# Antibody substitutions against the XerC core-binding domain

The core-binding domain of Escherichia coli tyrosine recombinase XerC poses a problem of mixed chemistry. Its helices expose acidic, basic and hydrophobic side chains close together, so a binder has to cover nonpolar surface while accommodating the charges beside it. The binder here is an antibody Fv, numbered sequentially along each chain. All structures and binding outcomes are computed rather than measured.

Target sequence: TDLHTDVERYLRYLSVERQLSPITLLNYQRQLEAIIHFASENGLQSWQQCDVTMVRNFAVRSRRKGLGAASLALRLSALRSFFDWLV

Starting design: VH: QVQLVQSGAEVKKPGSSVKVSCKASGGDFDKYNDHWVRQAPGQGLEYLGYINPYLVTTNYNEKFKGRVTITADKSTSTAYMELSSLRSEDTAVYYCARWGFLMTYDDENYWGQGTMVTVSS VL: DVVMTQSPLSLPVTLGQPASISCRSSQSLDLDSGITYLYWFQQRPGQSPRRLIYKVSNRDSGVPDRFSGSGSGTDFTLKISRVEAEDVGVYYCMQQFTLQITFGQGTKLEIK

Predicted complex (target, then binder):
Amino acid sequence: TDLHTDVERYLRYLSVERQLSPITLLNYQRQLEAIIHFASENGLQSWQQCDVTMVRNFAVRSRRKGLGAASLALRLSALRSFFDWLV
Amino acid sequence: QVQLVQSGAEVKKPGSSVKVSCKASGGDFDKYNDHWVRQAPGQGLEYLGYINPYLVTTNYNEKFKGRVTITADKSTSTAYMELSSLRSEDTAVYYCARWGFLMTYDDENYWGQGTMVTVSS
Amino acid sequence: DVVMTQSPLSLPVTLGQPASISCRSSQSLDLDSGITYLYWFQQRPGQSPRRLIYKVSNRDSGVPDRFSGSGSGTDFTLKISRVEAEDVGVYYCMQQFTLQITFGQGTKLEIK
């Protein structure tokens, strides 16, 4: 599967089964769009190729782009939840 | 390759409701938001809201909160926009449009032909 | 709501000359990842709108390469390198950064 399909399925899970609010879903979508963008720039074709080094590099890039420490922690928590759901 | 066909023009009295349909031919119904935009005569574009049929979510312009309802029927590949408590200021061409909500199909967008809704006494 | 302000509102251009349309938003449209939720639409006379540019600078499928977008934060520009007769119409910027999606007022491009 490609990067987008897994994210779309996760967002549907969050919407239909977890019934998260529209603003919360938008926040999740934006966090996942950020890592899709990063993963695509680094040539990933599936999430199975995403290792701890790539997550660390994504975190560094997020800080360089101005994301504060608390916001980064929330972003990484959202990403962990997504990756746990993929398993 | 996707074509959006809207229902025909309508003339309505103030206080009534209108429901405009937007039928899609082709394309993956689950990959797009279905957007609704209107344009009063001689005026610019005004956003009304969207539905994401796959995520089962809707989003409405707060200006129209309580008066606009957007729905979709996957079995007929049709989206609907209903506007209630019509006023003369609601006279406009109503457009449906479709584009992707993630990076899938980001470079594609499709528009219906527009539906003229005239609200007059 | 995010207010989108275009200039100019009317743009007469000589055929074959460049055109430039400005769009300013009342708040930044940038997400911290380098993604910016600014879009450009064209509406030719008597036709439905169509999207030309998504996320600032990416051309939609089938859009000629004479159209380009640029900008960041609150300031954005649509350029047409050489205006053709078929480019006559009204151009709109739109932000999708907030749930309250908004358009600019439009810029009417005419051949003089």

1. Would light-chain I35Y help or hurt the interaction? Neither, according to the prediction. In CDR-L1, isoleucine rests against target E33, and tyrosine reaches H37 as well. Meanwhile, heavy-chain T104 moves its hydrogen bond from target E8 to H4. The starting design remains the running best.

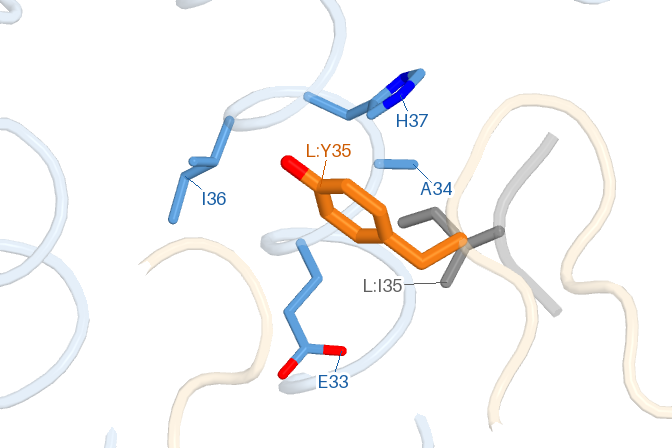
Light-chain I35Y near target E33 and H37, with the old side chain gray, the new one orange and target residues blue. Throughout, dashed lines are the polar contacts of just the one model drawn; the description keeps to bonds found in a majority of the models.

2. Is binding increased, decreased or unchanged by heavy-chain K31A? Predicted binding is decreased. This CDR-H1 lysine forms a salt bridge with target E8, whereas alanine makes no lasting contact. Removing a positive partner for that acid probably explains the loss, and K31 stays.

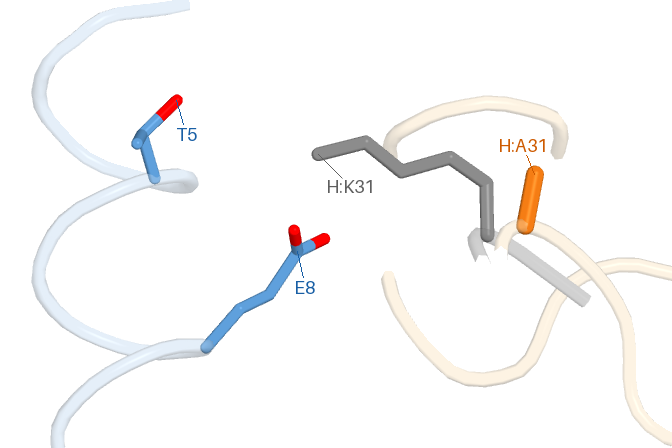
Heavy-chain K31A beside target T5 and E8.

3. Up, down or flat: where does heavy-chain P53D take binding? Flat, in the model. Both proline and aspartate only graze target R12 from CDR-H2, so the added charge finds no salt bridge. The substitution is set aside.

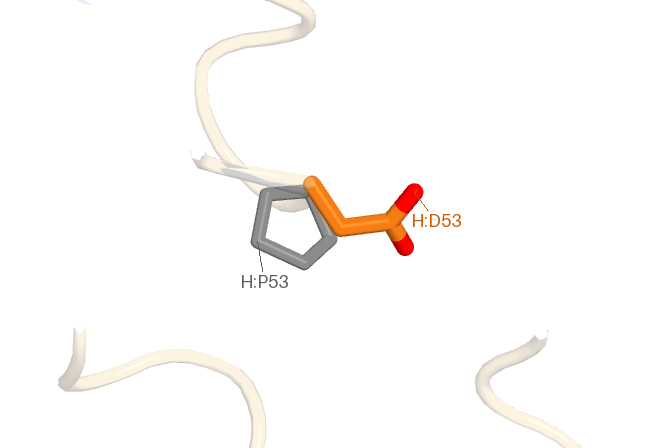
Heavy-chain P53D, with no target residue near enough to draw.

4. What happens to binding with light-chain D32H? It is predicted to increase, and this candidate becomes the running best. The CDR-L1 aspartate touches target L67 and pairs with R75. Histidine gives up that salt bridge but lies against target K65, G66 and L67, hydrogen bonding to the K65 backbone. A closer fit to this stretch seems to outweigh the lost charge pair.

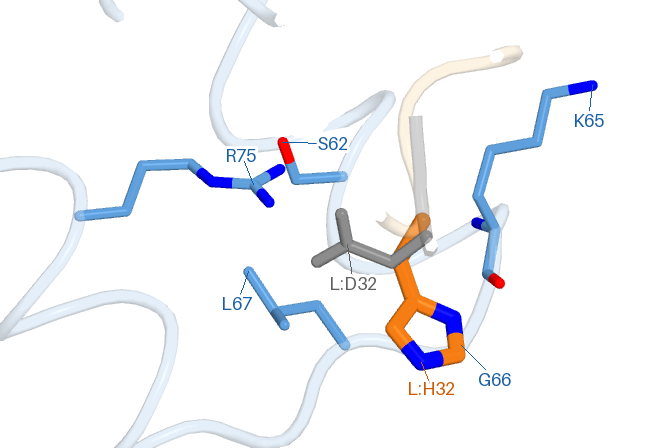
Light-chain D32H among target K65, G66, L67 and R75.

5. Are heavy-chain F101W, L102M and T104R, together with light-chain I35Y, good or bad news? Good news: predicted binding rises, and all four enter the running best. In CDR-H3, the larger W101 keeps its contact with target E8 and adds packing against L11 and Q29. M102 covers target V7, E8, Q29 and E33, as leucine does, but misses L11. Where T104 only touches target H4, R104 adds salt bridges to D2 and E8 and a hydrogen bond to T5, while heavy-chain K31 lets go of E8. Light-chain Y35 loses isoleucine's contacts with target E33 and H37. This candidate alone cannot divide the credit.

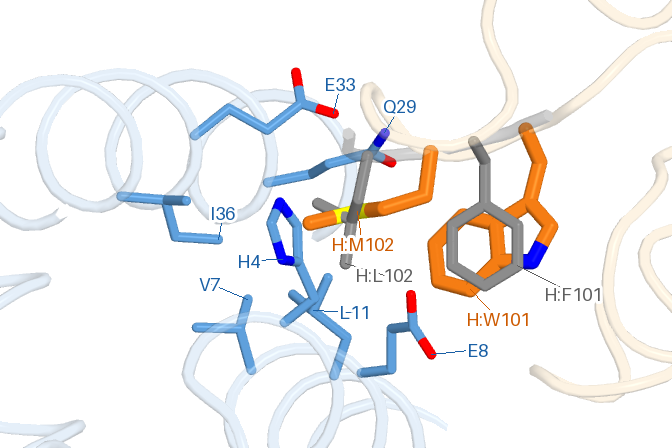
Heavy-chain L102M and F101W against target V7, E8, L11, Q29 and E33.

6. Does heavy-chain D34N make the antibody stickier? No, it is modelled as less sticky, so D34 stays. Neither residue holds a contact with the target from this CDR-H1 position, and the contacts do not explain the loss.

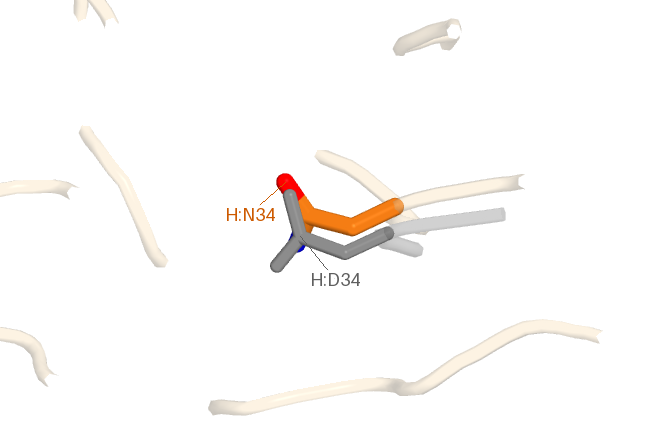
Heavy-chain D34N, with no target residue within drawing range.

7. Would light-chain L99I help or hurt? It is expected to do neither. The CDR-L3 leucine meets a hydrophobic patch of target P22, I23 and L26. Isoleucine keeps the first two, which apparently suffices. The running best retains leucine.

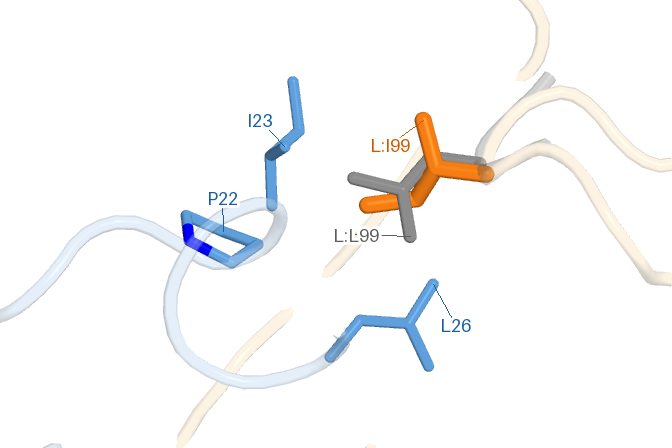
Light-chain L99I facing target P22, I23 and L26.

8. Does heavy-chain R104D increase binding, decrease it or leave it unchanged? Computed binding decreases sharply, and R104 stays. Arginine bridges target D2 and E8, whereas the aspartate candidate cannot be placed reliably on the target. Repulsion from those two acids is a plausible cause, though the uncertain structure cannot confirm it.

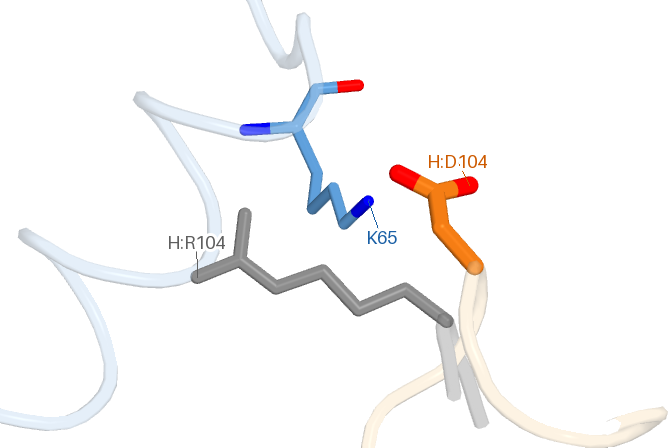
Heavy-chain R104D, with the previous binder laid onto the new pose and target K65 drawn.

9. Is binding up, down or flat with heavy-chain M102K? Down, by prediction, so M102 stays. Lysine gains a salt bridge to target E8 but abandons methionine's packing against V7, Q29 and E33. Neighboring heavy-chain W101 also loses target E8 and L11. This position seems to need broad packing more than another charge pair.

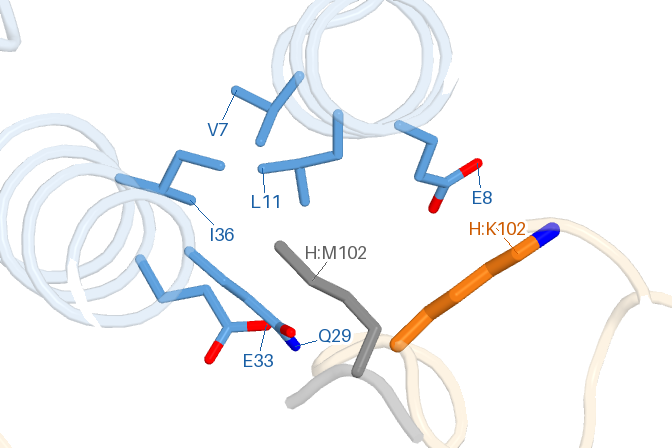
Heavy-chain M102K near target V7, E8, Q29 and E33.

10. What happens if heavy-chain M103N is introduced? Modelled binding stays put. Asparagine loses methionine's contacts with target H4 and I36 but keeps the packing and backbone hydrogen bond at E33, suggesting that a long side chain is optional. The running best is unchanged.

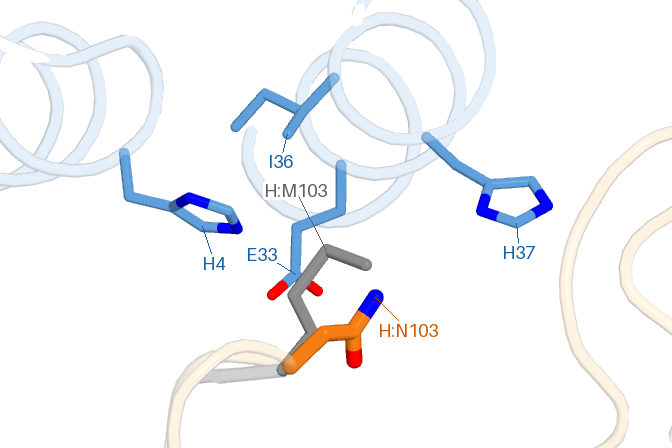
Heavy-chain M103N beside target H4, E33 and I36.

11. Is heavy-chain M103L good or bad news? The prediction is neutral, and M103 stays. Leucine drops target I36 while keeping H4, E33 and the backbone hydrogen bond. All three residues tried here make that bond, which may explain the tolerance.

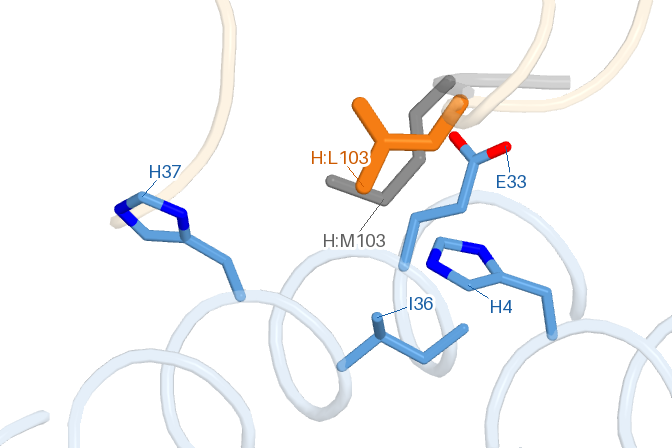
Heavy-chain M103L beside target H4, E33 and I36.

12. Does light-chain S33W make the antibody stickier? No, it is predicted to be about equally sticky. Serine only brushes the target here, while tryptophan leans on target K65, L67 and R75 and adds a backbone hydrogen bond with R75. The extra contact brings no evident benefit, so S33 stays.

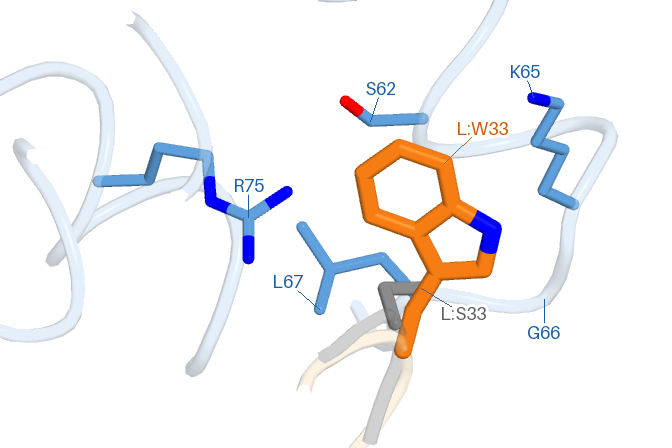
Light-chain S33W among target K65, L67 and R75.

13. Would heavy-chain D107G with light-chain L31D, S33G and L99P help or hurt? Neither, as computed, and none is kept. Light-chain D31 trades leucine's packing on target R30 for a salt bridge with R75, while P99 largely leaves the target's P22, I23 and L26 patch. Light-chain position 33 remains peripheral, and heavy-chain position 107 has no stable contact either way. Gains and losses may cancel.

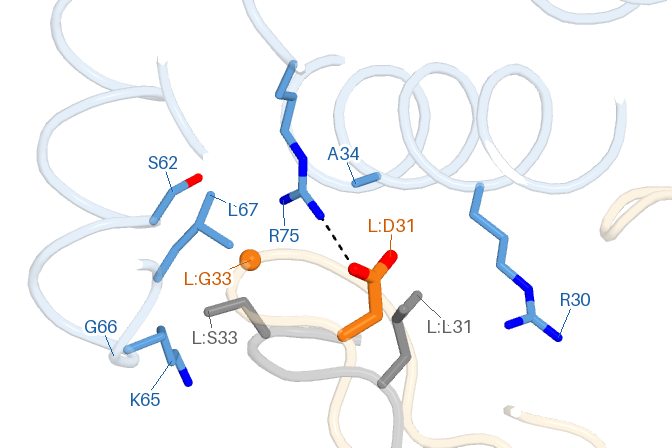
Light-chain S33G and L31D near target R30, S62, K65 and R75.

14. Is binding increased, decreased or unchanged by heavy-chain M102L? It is decreased in the model, so M102 stays. Both side chains touch target V7, E8, Q29 and E33, but with leucine, heavy-chain M103 loses its backbone hydrogen bond to E33. Methionine, being both unbranched and nonpolar, may seat the loop better than either leucine or lysine.

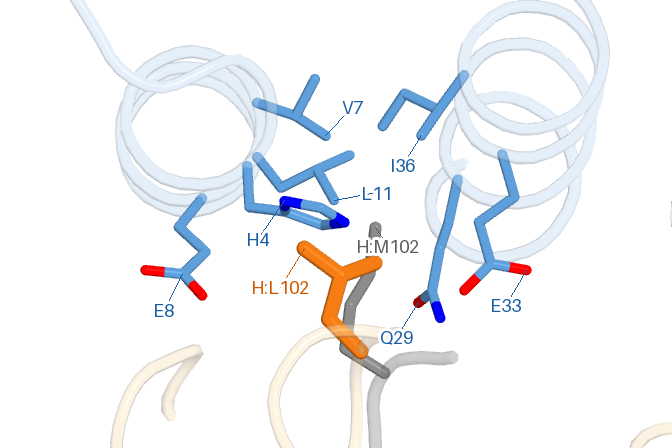
Heavy-chain M102L against target V7, E8, Q29 and E33.

15. Up, down or flat: where do heavy-chain W101F, M102L and R104T with light-chain V56A take binding? Predicted binding goes down, and the set is dropped. F101 loses packing against target L11 and Q29, T104 loses all of arginine's contacts, and L102 keeps methionine's partners while adding H4. Heavy-chain M103 also parts from target E33 and I36. Light-chain position 56, in CDR-L2, has no steady contact before or after, so the CDR-H3 substitutions are the likelier cause.

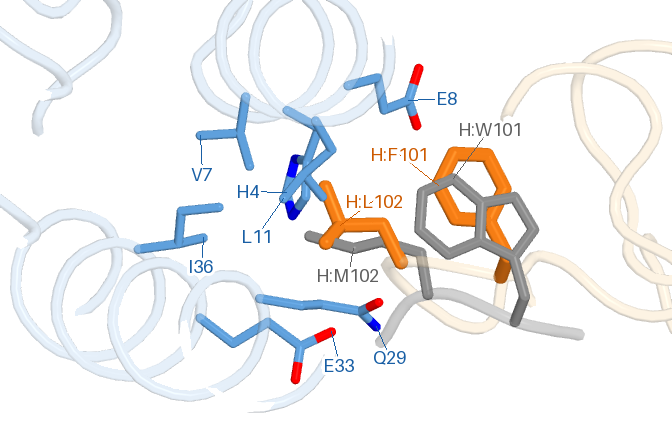
Heavy-chain M102L and W101F near target H4, E8, L11 and Q29.

16. What happens with heavy-chain R104T alone? Binding is expected to decrease, and R104 stays. Threonine merely skims target H4, forfeiting the salt bridges to D2 and E8 and the hydrogen bond to T5. Heavy-chain K31 regains target E8, apparently without making up the difference. Arginine thus ranks above threonine and far above aspartate, suggesting a preference for positive charge with reach.

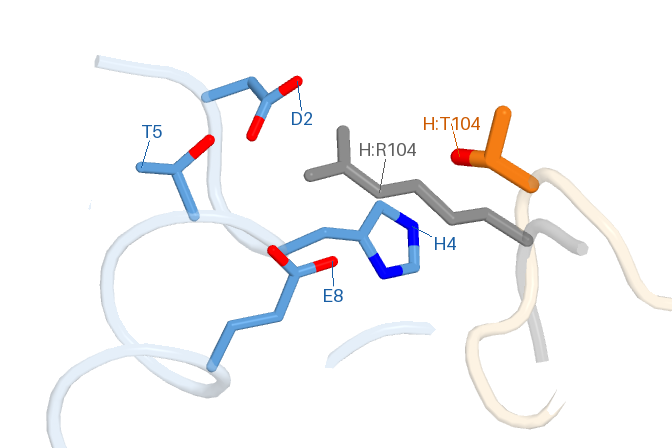
Heavy-chain R104T facing target D2, H4, T5 and E8.

17. Is heavy-chain T57V good or bad news? Mildly good: computed binding rises slightly, making this candidate the running best. The CDR-H2 threonine hardly reaches target S15 and L25, whereas valine settles against P22. Replacing a hydroxyl with a methyl group plausibly suits the nonpolar proline ring.

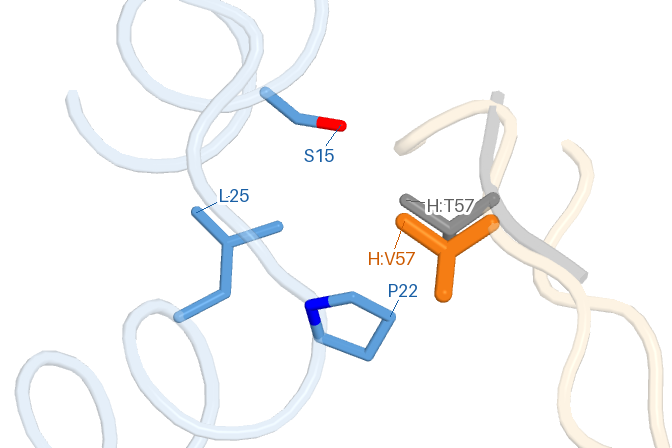
Heavy-chain T57V near target S15, P22 and L25.

18. Does heavy-chain Y105N make the antibody stickier? No, it is predicted to be less sticky, so Y105 stays. This CDR-H3 tyrosine lies against target E8 and hydrogen bonds to it, while asparagine holds no contact. Heavy-chain W101 also loses target L11 and its backbone hydrogen bond to Q29, and heavy-chain V57 leaves target P22. The ring may therefore help position the wider interface.

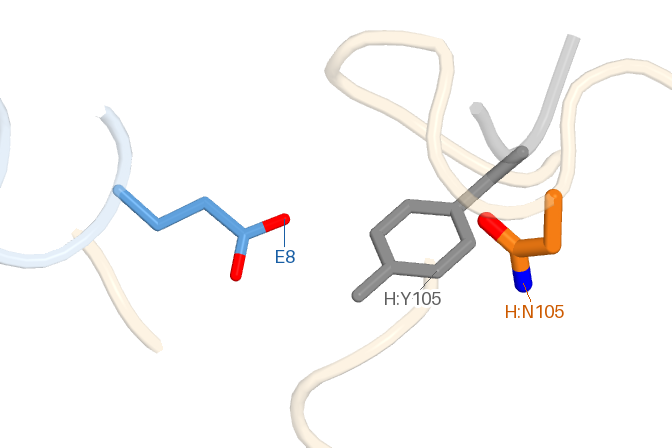
Heavy-chain Y105N beside target E8.

The best design overall is candidate 17, which carries heavy-chain T57V, F101W, L102M and T104R with light-chain D32H and I35Y. It is predicted to bind far better than the starting design, and its interface is modelled with confidence.

Final design: VH: QVQLVQSGAEVKKPGSSVKVSCKASGGDFDKYNDHWVRQAPGQGLEYLGYINPYLVVTNYNEKFKGRVTITADKSTSTAYMELSSLRSEDTAVYYCARWGWMMRYDDENYWGQGTMVTVSS VL: DVVMTQSPLSLPVTLGQPASISCRSSQSLDLHSGYTYLYWFQQRPGQSPRRLIYKVSNRDSGVPDRFSGSGSGTDFTLKISRVEAEDVGVYYCMQQFTLQITFGQGTKLEIK

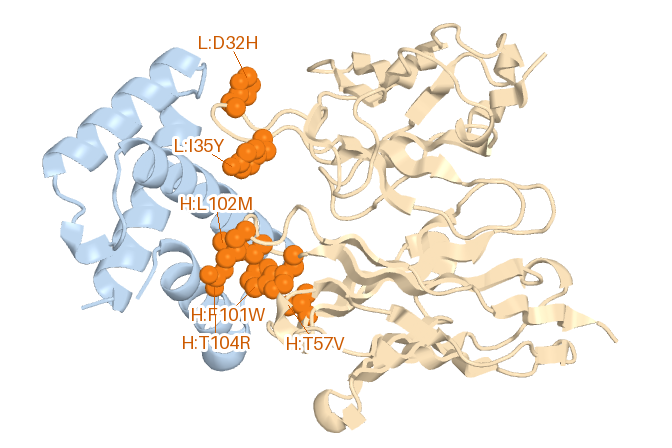
The whole final complex, with the target pale blue, the binder pale orange and side chains that differ from the start as orange spheres.

The predictions favor an interface centered on CDR-H3. They prefer arginine at heavy-chain 104 for target D2 and E8, flexible, nonpolar methionine at 102 across target V7, E8, Q29 and E33, and tyrosine at 105 against target E8. Heavy-chain W101 packs broadly beside them, although its own contribution is never isolated.

Around that center, they favor histidine over aspartate at light-chain 32, by the target's K65 to L67 stretch, and slightly favor valine at heavy-chain 57, by target P22. Heavy-chain 53 and 103 and light-chain 33, 35 and 99 tolerate the alternatives tried.

Above all, the predictions argue against an acid at heavy-chain 104. They also disfavor threonine there, lysine or leucine at 102, asparagine at 34 or 105 and, at least in the starting design, alanine at heavy-chain 31. An added salt bridge or a larger side chain is not enough by itself: this target appears to reward charge that reaches its acids while leaving the surrounding packing intact.